User: The target is the HEAT repeat domain-containing protein from Psychrosphaera haliotis.

Target sequence: MNDFMRTPDSSEIIRQPKIELDSETKNHLLSLTSANNSSMRSLAVRNLQFYPEHLDVLLALIKTESEEVVINEVRNSLLALHKIDSMKDVIEHELQKLADKYSDDADITRFCGELLNNINN

Starting nanobody, numbered sequentially: QVQLVESGGGLVQAGGSLRLSCAASGYPIRLYDIGWYRQAPGKERELVAGIRAIGGSTYYADSVKGRFTISRDNAKNTVYLQMNSLKPEDTAVYYCAATYIFDPGRLYWGQGTQVTVSS

Here is the predicted structure of the unmutated complex.
């Protein structure tokens, strides 16, 4: 079967290689992270796992995002980026920095603490 | 979500040509991989031509290579299928399908347009 238009079987998640995006398409992806529709924000955040240069967008969403489906996708994308050797120290440092700065915010400290625990295990 | 409307189908004599259009609305077509499928009565729907959003690479089924050409006009938000040297076996309903580059694996379909090639 020719799969030019489809991934293999919808029950199998196939990780796409990083697609080299031009500036217009990159800006479109970033704009989706602030879309009114939480499904579109979640989709955009999932795609950021392939673009370490936009780590700052993921970190900003820890502070502002309220929809659990999107927050979970932020977690998943940070975990995926953390698997990249050059990103490990910077992600761990930024998460600890957020937890320290927002120590009075239970949601932020729990998110950062749980993610740092998952990373080290 | 993207909405697709096909047009350009009709009745044509063998050896003739038709140009199908797939007009998109809701989202820019430049962000979608596009395929033309066809389905003859009693047969499964088959991909006959495709064009990638990024890089613009194309696909053609062996049965249509050299006769069909897919193209994209992002300014008009439309994809075309130029069908030359048509044969009776090209008779089918032709469907445009689209996959968003950021959500691979989910297809959006048009309603289809009938192409009938008489001998």

Expert: All structures and outcomes here are computed from predicted interfaces, not measured.

User: Indicate whether combining p.Leu31Tyr, p.Thr99Val and p.Phe102Trp raises, lowers or preserves binding.

Expert: It raises predicted binding, and this variant becomes the baseline. In CDR3, Trp102 keeps phenylalanine's backbone hydrogen bond to target Asn47 and loses Leu21, but its larger ring reaches Leu32 and Leu43 and hydrogen-bonds to His28. Val99 trades a hydrogen bond to the backbone of target Met5 for nonpolar contact. In CDR1, Tyr31 keeps target His28 but loses Thr25, and binder Tyr27 now meets His28 too. No single substitution can take the credit.

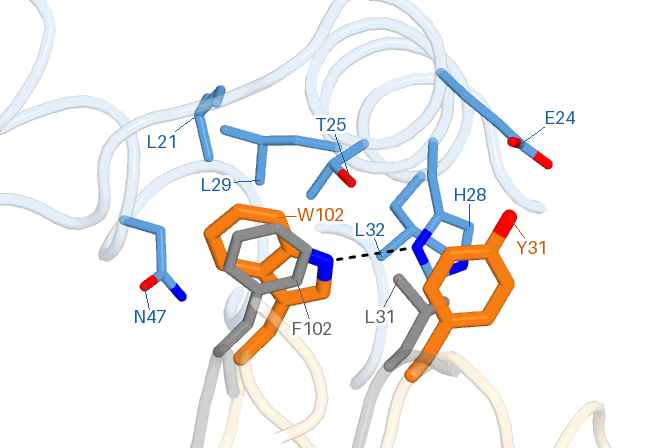
p.Phe102Trp and p.Leu31Tyr near target Thr25, His28, Leu32 and Asn47, with old side chains gray, new ones orange and target residues blue. Dashes in these pictures mark polar contacts in a single prediction; the text goes by what most predictions agree on, which may be fewer bonds.

User: Is p.Ile51Val worth synthesizing for tighter binding?

Expert: Probably not; predicted binding looks unchanged, so Ile51 stays. Either side chain at this CDR2 position only grazes target Phe4, so one methyl group probably matters little.

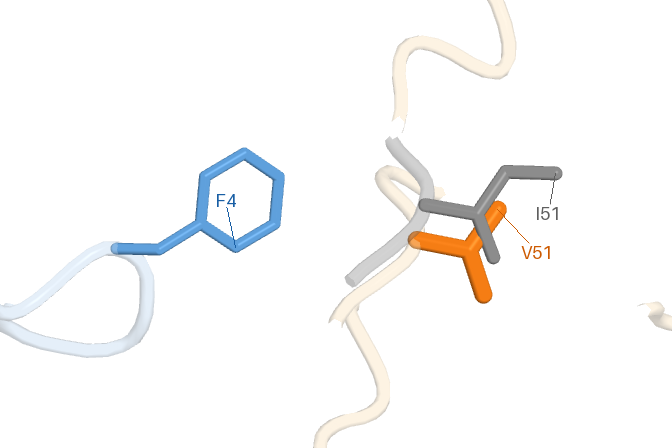
p.Ile51Val beside target Phe4.

User: Would ordering p.Tyr31Leu give me a better binder?

Expert: No, a worse one is predicted. Leucine still touches target His28, but binder Tyr27 stops packing against that histidine and binder Tyr100 loses its hydrogen bond to it. The ring at 31 may help organize these neighbors.

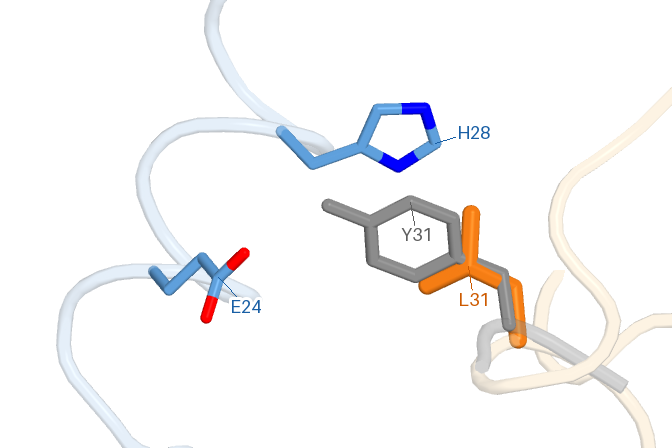
p.Tyr31Leu with target Glu24 and His28.

User: What do p.Tyr27Ser, p.Asp33Gly and p.Gly35Asp together do to binding?

Expert: They lower it sharply in the prediction. None of the three new CDR1 residues holds a steady contact, whereas Tyr27 packs against and hydrogen-bonds to target His28, and Asp33 touches target Met5. The nanobody shifts, and its Leu47 and Val99 also leave Met5. Losing the ring or placing a charge near that nonpolar patch could each contribute.

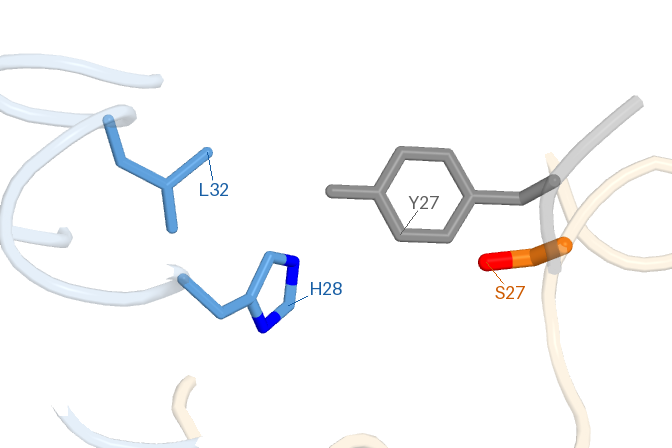
p.Tyr27Ser with target His28 and Leu32.

User: Is a variant with p.Tyr31Leu, p.Asp103Tyr and p.Leu107Ile worth making?

Expert: No, it is expected to bind far worse. The binder's Tyr27 and Tyr100 lose the same contacts with target His28 as with Leu31 alone, and Trp102 slips off target Leu32. In CDR3, Tyr103 touches target Leu43 just as aspartate does, while Ile107 loses a faint contact with target Met5. These two probably add to the cost of Leu31.

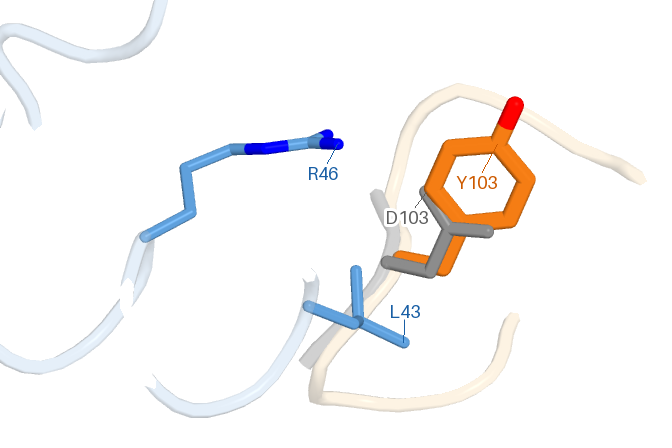
p.Asp103Tyr with target Leu43 and Arg46.

User: Would p.Arg30Ser, p.Tyr31Leu and p.Gly105Asn give me a better binder?

Expert: No, a far worse one is predicted, with no reliable binding position. Serine cannot replace the salt bridge from Arg30 in CDR1 to target Glu24, the ring against target His28 is gone, and asparagine adds bulk where CDR3 brushes target Thr7. Their shares cannot be separated.

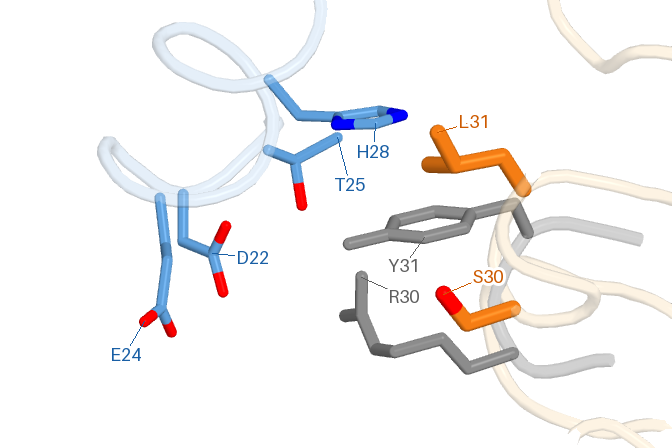
p.Tyr31Leu and p.Arg30Ser near target Glu24, Thr25 and His28.

User: Does p.Tyr100Phe raise, lower or preserve binding?

Expert: It raises predicted binding and joins the baseline. This CDR3 ring gives up its hydrogen bond to target His28, keeps its packing against His28, Met40 and Leu43, and adds Leu32. A hydroxyl is costly to bury, so this largely nonpolar helical surface plausibly prefers the bare ring.

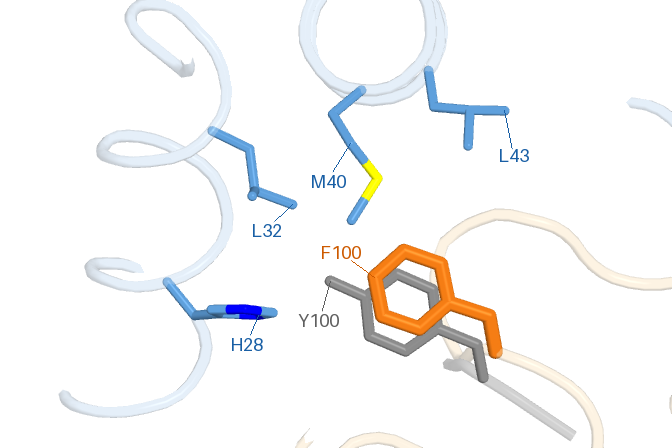
p.Tyr100Phe among target His28, Leu32, Met40 and Leu43.

User: Is p.Tyr59Arg worth synthesizing?

Expert: Probably not; modelled binding is about the same, so Tyr59 stays. Arginine at this CDR2 position preserves the contact with target Phe4 and adds Met1, and framework Leu47 picks up both. Chain ends are often mobile, which may be why these extra contacts bring little.

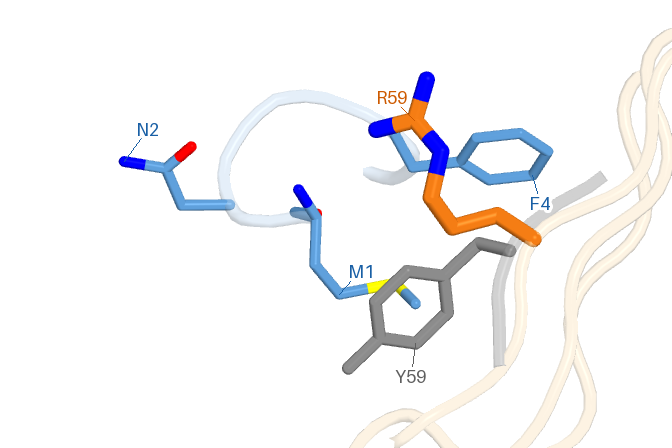
p.Tyr59Arg with target Met1, Asn2 and Phe4.

User: Would p.Tyr31Leu improve the baseline now that it carries Phe100?

Expert: No, it is predicted to bind far worse. Both side chains rest against target His28, so the contacts do not explain the size of the drop. A flat ring may fit the histidine better than a branched chain.

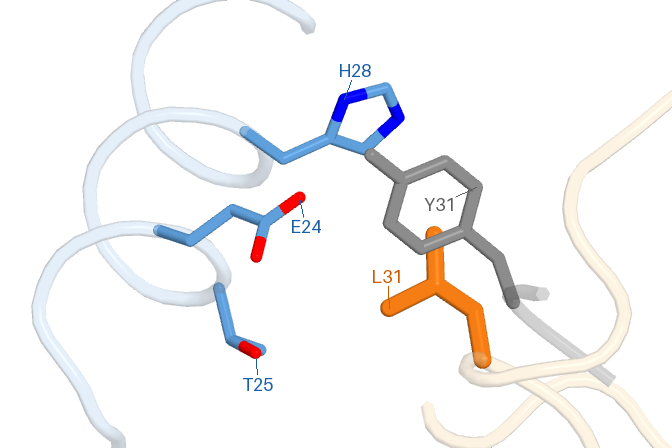
p.Tyr31Leu with target Glu24, Thr25 and His28.

User: Indicate how p.Tyr27Lys affects binding.

Expert: It greatly lowers predicted binding, and no trustworthy complex emerges. In the baseline, Tyr27 hydrogen-bonds to target His28 and lies against both it and Met40. A flexible, charged lysine is probably a poor replacement for a ring on that surface.

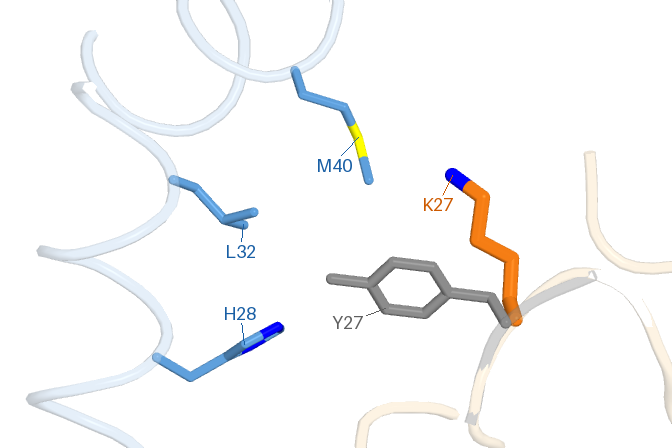
p.Tyr27Lys laid onto the baseline's pose, with target His28, Leu32 and Met40.

User: Is the combination of p.Ile51Thr, p.Asp103Gly and p.Leu107Lys worth making?

Expert: No, predicted binding is far worse, with no dependable placement on the target. The original contacts are modest: Ile51 grazes target Phe4, Asp103 touches Leu43, and Leu107 skims Met5 and Thr7. They hardly explain such a loss, though glycine might loosen CDR3 and lysine might sit badly near Met5.

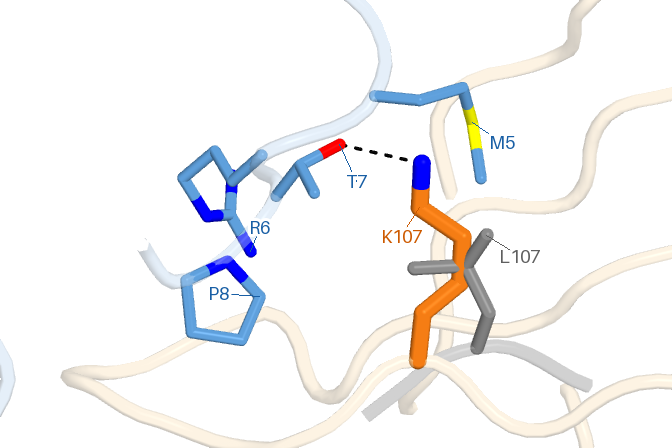
p.Leu107Lys with target Met5, Arg6, Thr7 and Pro8.

User: Would ordering p.Gly105Ser give me a better binder?

Expert: No, a far worse one is expected, and its binding position is uncertain. Gly105 in CDR3 makes a backbone-to-backbone hydrogen bond with target Arg6. That close approach may leave no room for a side chain, or require a bend that glycine adopts most easily.

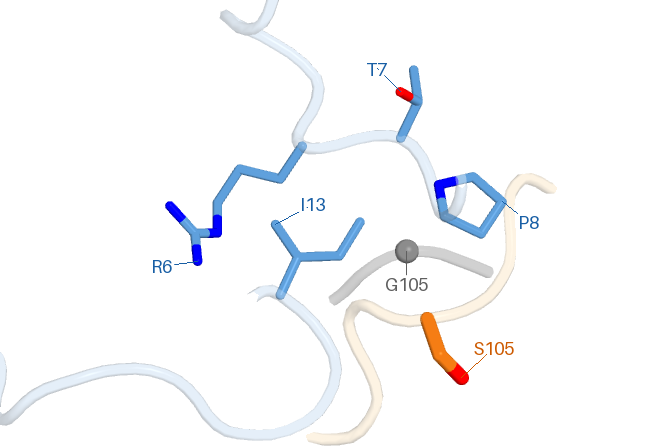
p.Gly105Ser laid onto the baseline's pose, with target Arg6, Thr7 and Pro8.

User: Do p.Tyr27Val, p.Asp33Asn and p.Tyr59Arg together raise, lower or preserve binding?

Expert: They lower predicted binding steeply, leaving no convincing complex. Arg59 alone is tolerated and Asp33 only brushes target Met5, so suspicion falls on Val27, which lacks the ring and hydroxyl that engage target His28 and Met40. This variant does not isolate it, however.

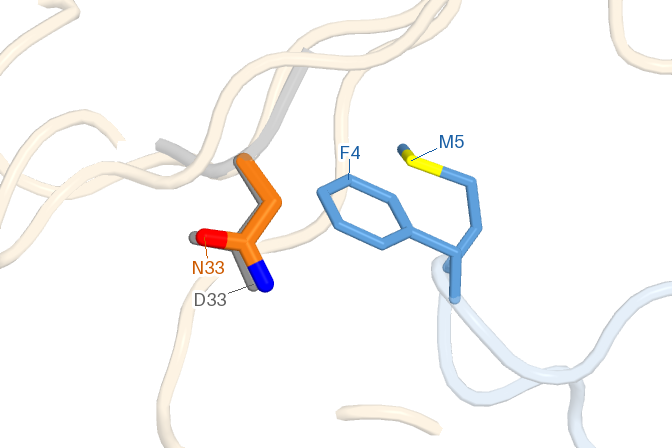
p.Asp33Asn laid onto the baseline's pose, with target Phe4 and Met5.

User: Should I synthesize p.Arg30Asn with p.Tyr31Arg and p.Ile51Leu?

Expert: No, the prediction is much weaker binding. Asn30 loses arginine's salt bridge to target Glu24 and hydrogen bond to Thr25. Arg31 takes over the salt bridge and still touches target His28, while Leu51 stays marginal at target Phe4. Moving the charge along CDR1 apparently does not make up for what is lost.

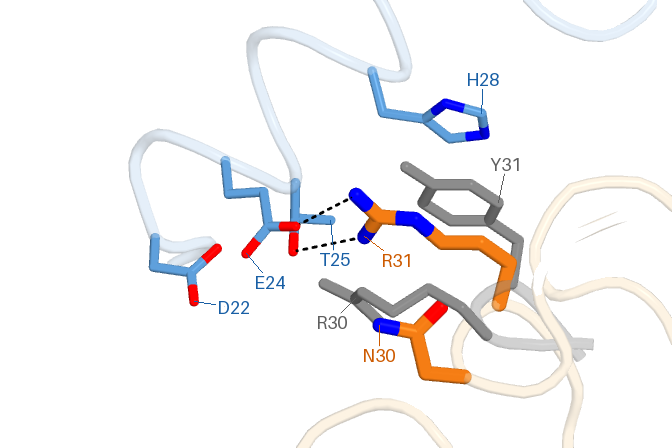
p.Tyr31Arg and p.Arg30Asn near target Glu24, Thr25 and His28.

User: Would p.Tyr27Gln, p.Trp102Phe and p.Gly105Leu make a better binder?

Expert: No, a far worse one by prediction. Gln27 has no lasting contact where tyrosine meets target His28 and Met40. Phe102 keeps most of tryptophan's contacts, but loses target Leu32 and has no ring NH to donate to His28. Leu105 touches target Pro8 but loses the backbone bond to Arg6. All three may contribute.

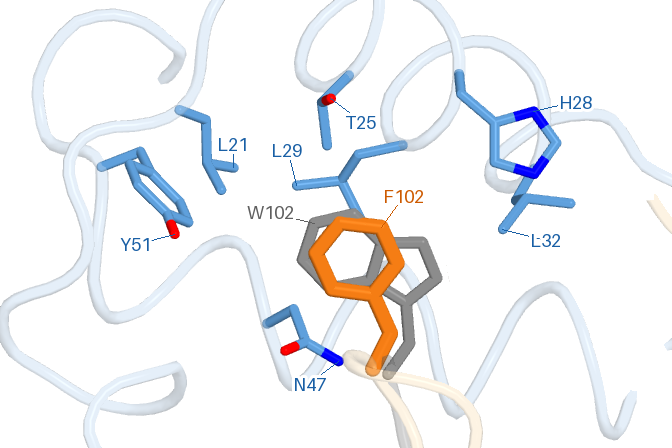
p.Trp102Phe among target Leu21, Thr25, His28, Leu29, Leu32 and Asn47.

User: Indicate what p.Tyr31Gln does to binding.

Expert: It lowers predicted binding by a wide margin. Glutamine stays against target His28 and gains a hydrogen bond to it, while binder Tyr27 loses its own. As with leucine, simply touching the histidine seems not to replace an aromatic ring.

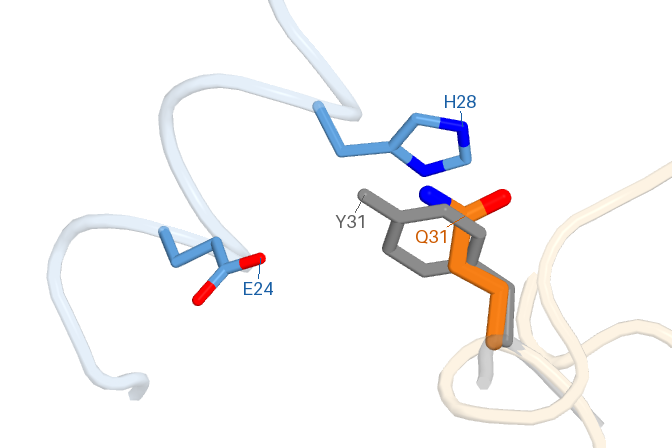
p.Tyr31Gln with target Glu24 and His28.

User: Is a variant with p.Phe100Leu, p.Ile101Tyr and p.Asp103Tyr worth synthesizing?

Expert: No, it is modelled as far worse, without a reliable binding position. Leucine removes the ring spanning target His28, Leu32, Met40 and Leu43. The tyrosines add bulk where Ile101 skims target Gln16 and Thr25 and Asp103 meets Leu43. Lost packing and a crowded CDR3 are both plausible causes.

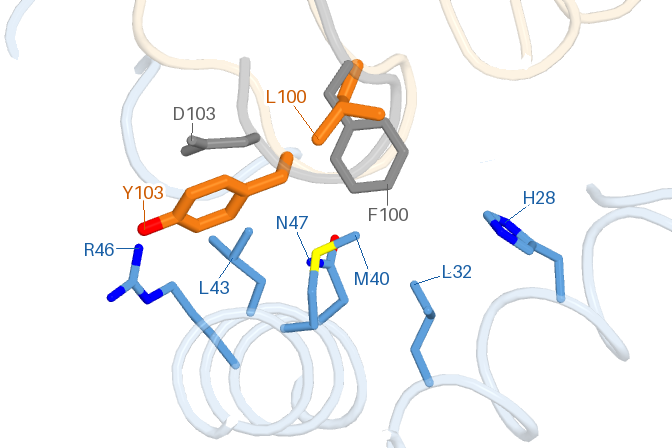
p.Asp103Tyr and p.Phe100Leu laid onto the baseline's pose, with target His28, Leu32, Met40 and Leu43.

User: Which design is best overall, and what does this target want?

Expert: The best carries p.Leu31Tyr, p.Thr99Val, p.Tyr100Phe and p.Phe102Trp. It is predicted to bind far better than the start, with moderate confidence in its interface.

Final sequence: QVQLVESGGGLVQAGGSLRLSCAASGYPIRYYDIGWYRQAPGKERELVAGIRAIGGSTYYADSVKGRFTISRDNAKNTVYLQMNSLKPEDTAVYYCAAVFIWDPGRLYWGQGTQVTVSS

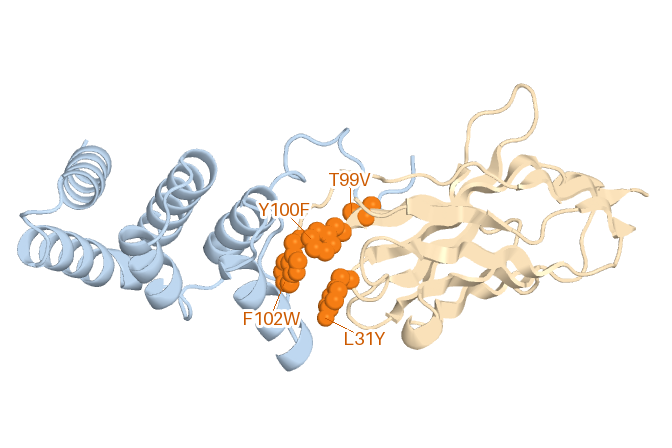
The whole final complex, with the target pale blue, the binder pale orange and side chains that differ from the start as orange spheres.

The predictions favor aromatic rings around target His28 and the nonpolar surface beside it: binder Tyr27, Tyr31, Phe100 and Trp102. Single substitutions support the first three, while Trp102 is tested only in combinations. They also favor Gly105, whose backbone pairs with target Arg6.

With less direct evidence, they favor keeping binder Arg30 against target Glu24, and Tyr37, Leu47 and Val99 packed around target Met5. Binder Arg52 hydrogen-bonds to the backbone of target Phe4 but is untested. Nearby, Val51 and Arg59 are each tolerated without gain.

The predictions argue against replacing the tyrosines at binder 27 and 31 with aliphatic, polar or charged side chains, restoring the hydroxyl at 100, or putting even a small side chain at 105.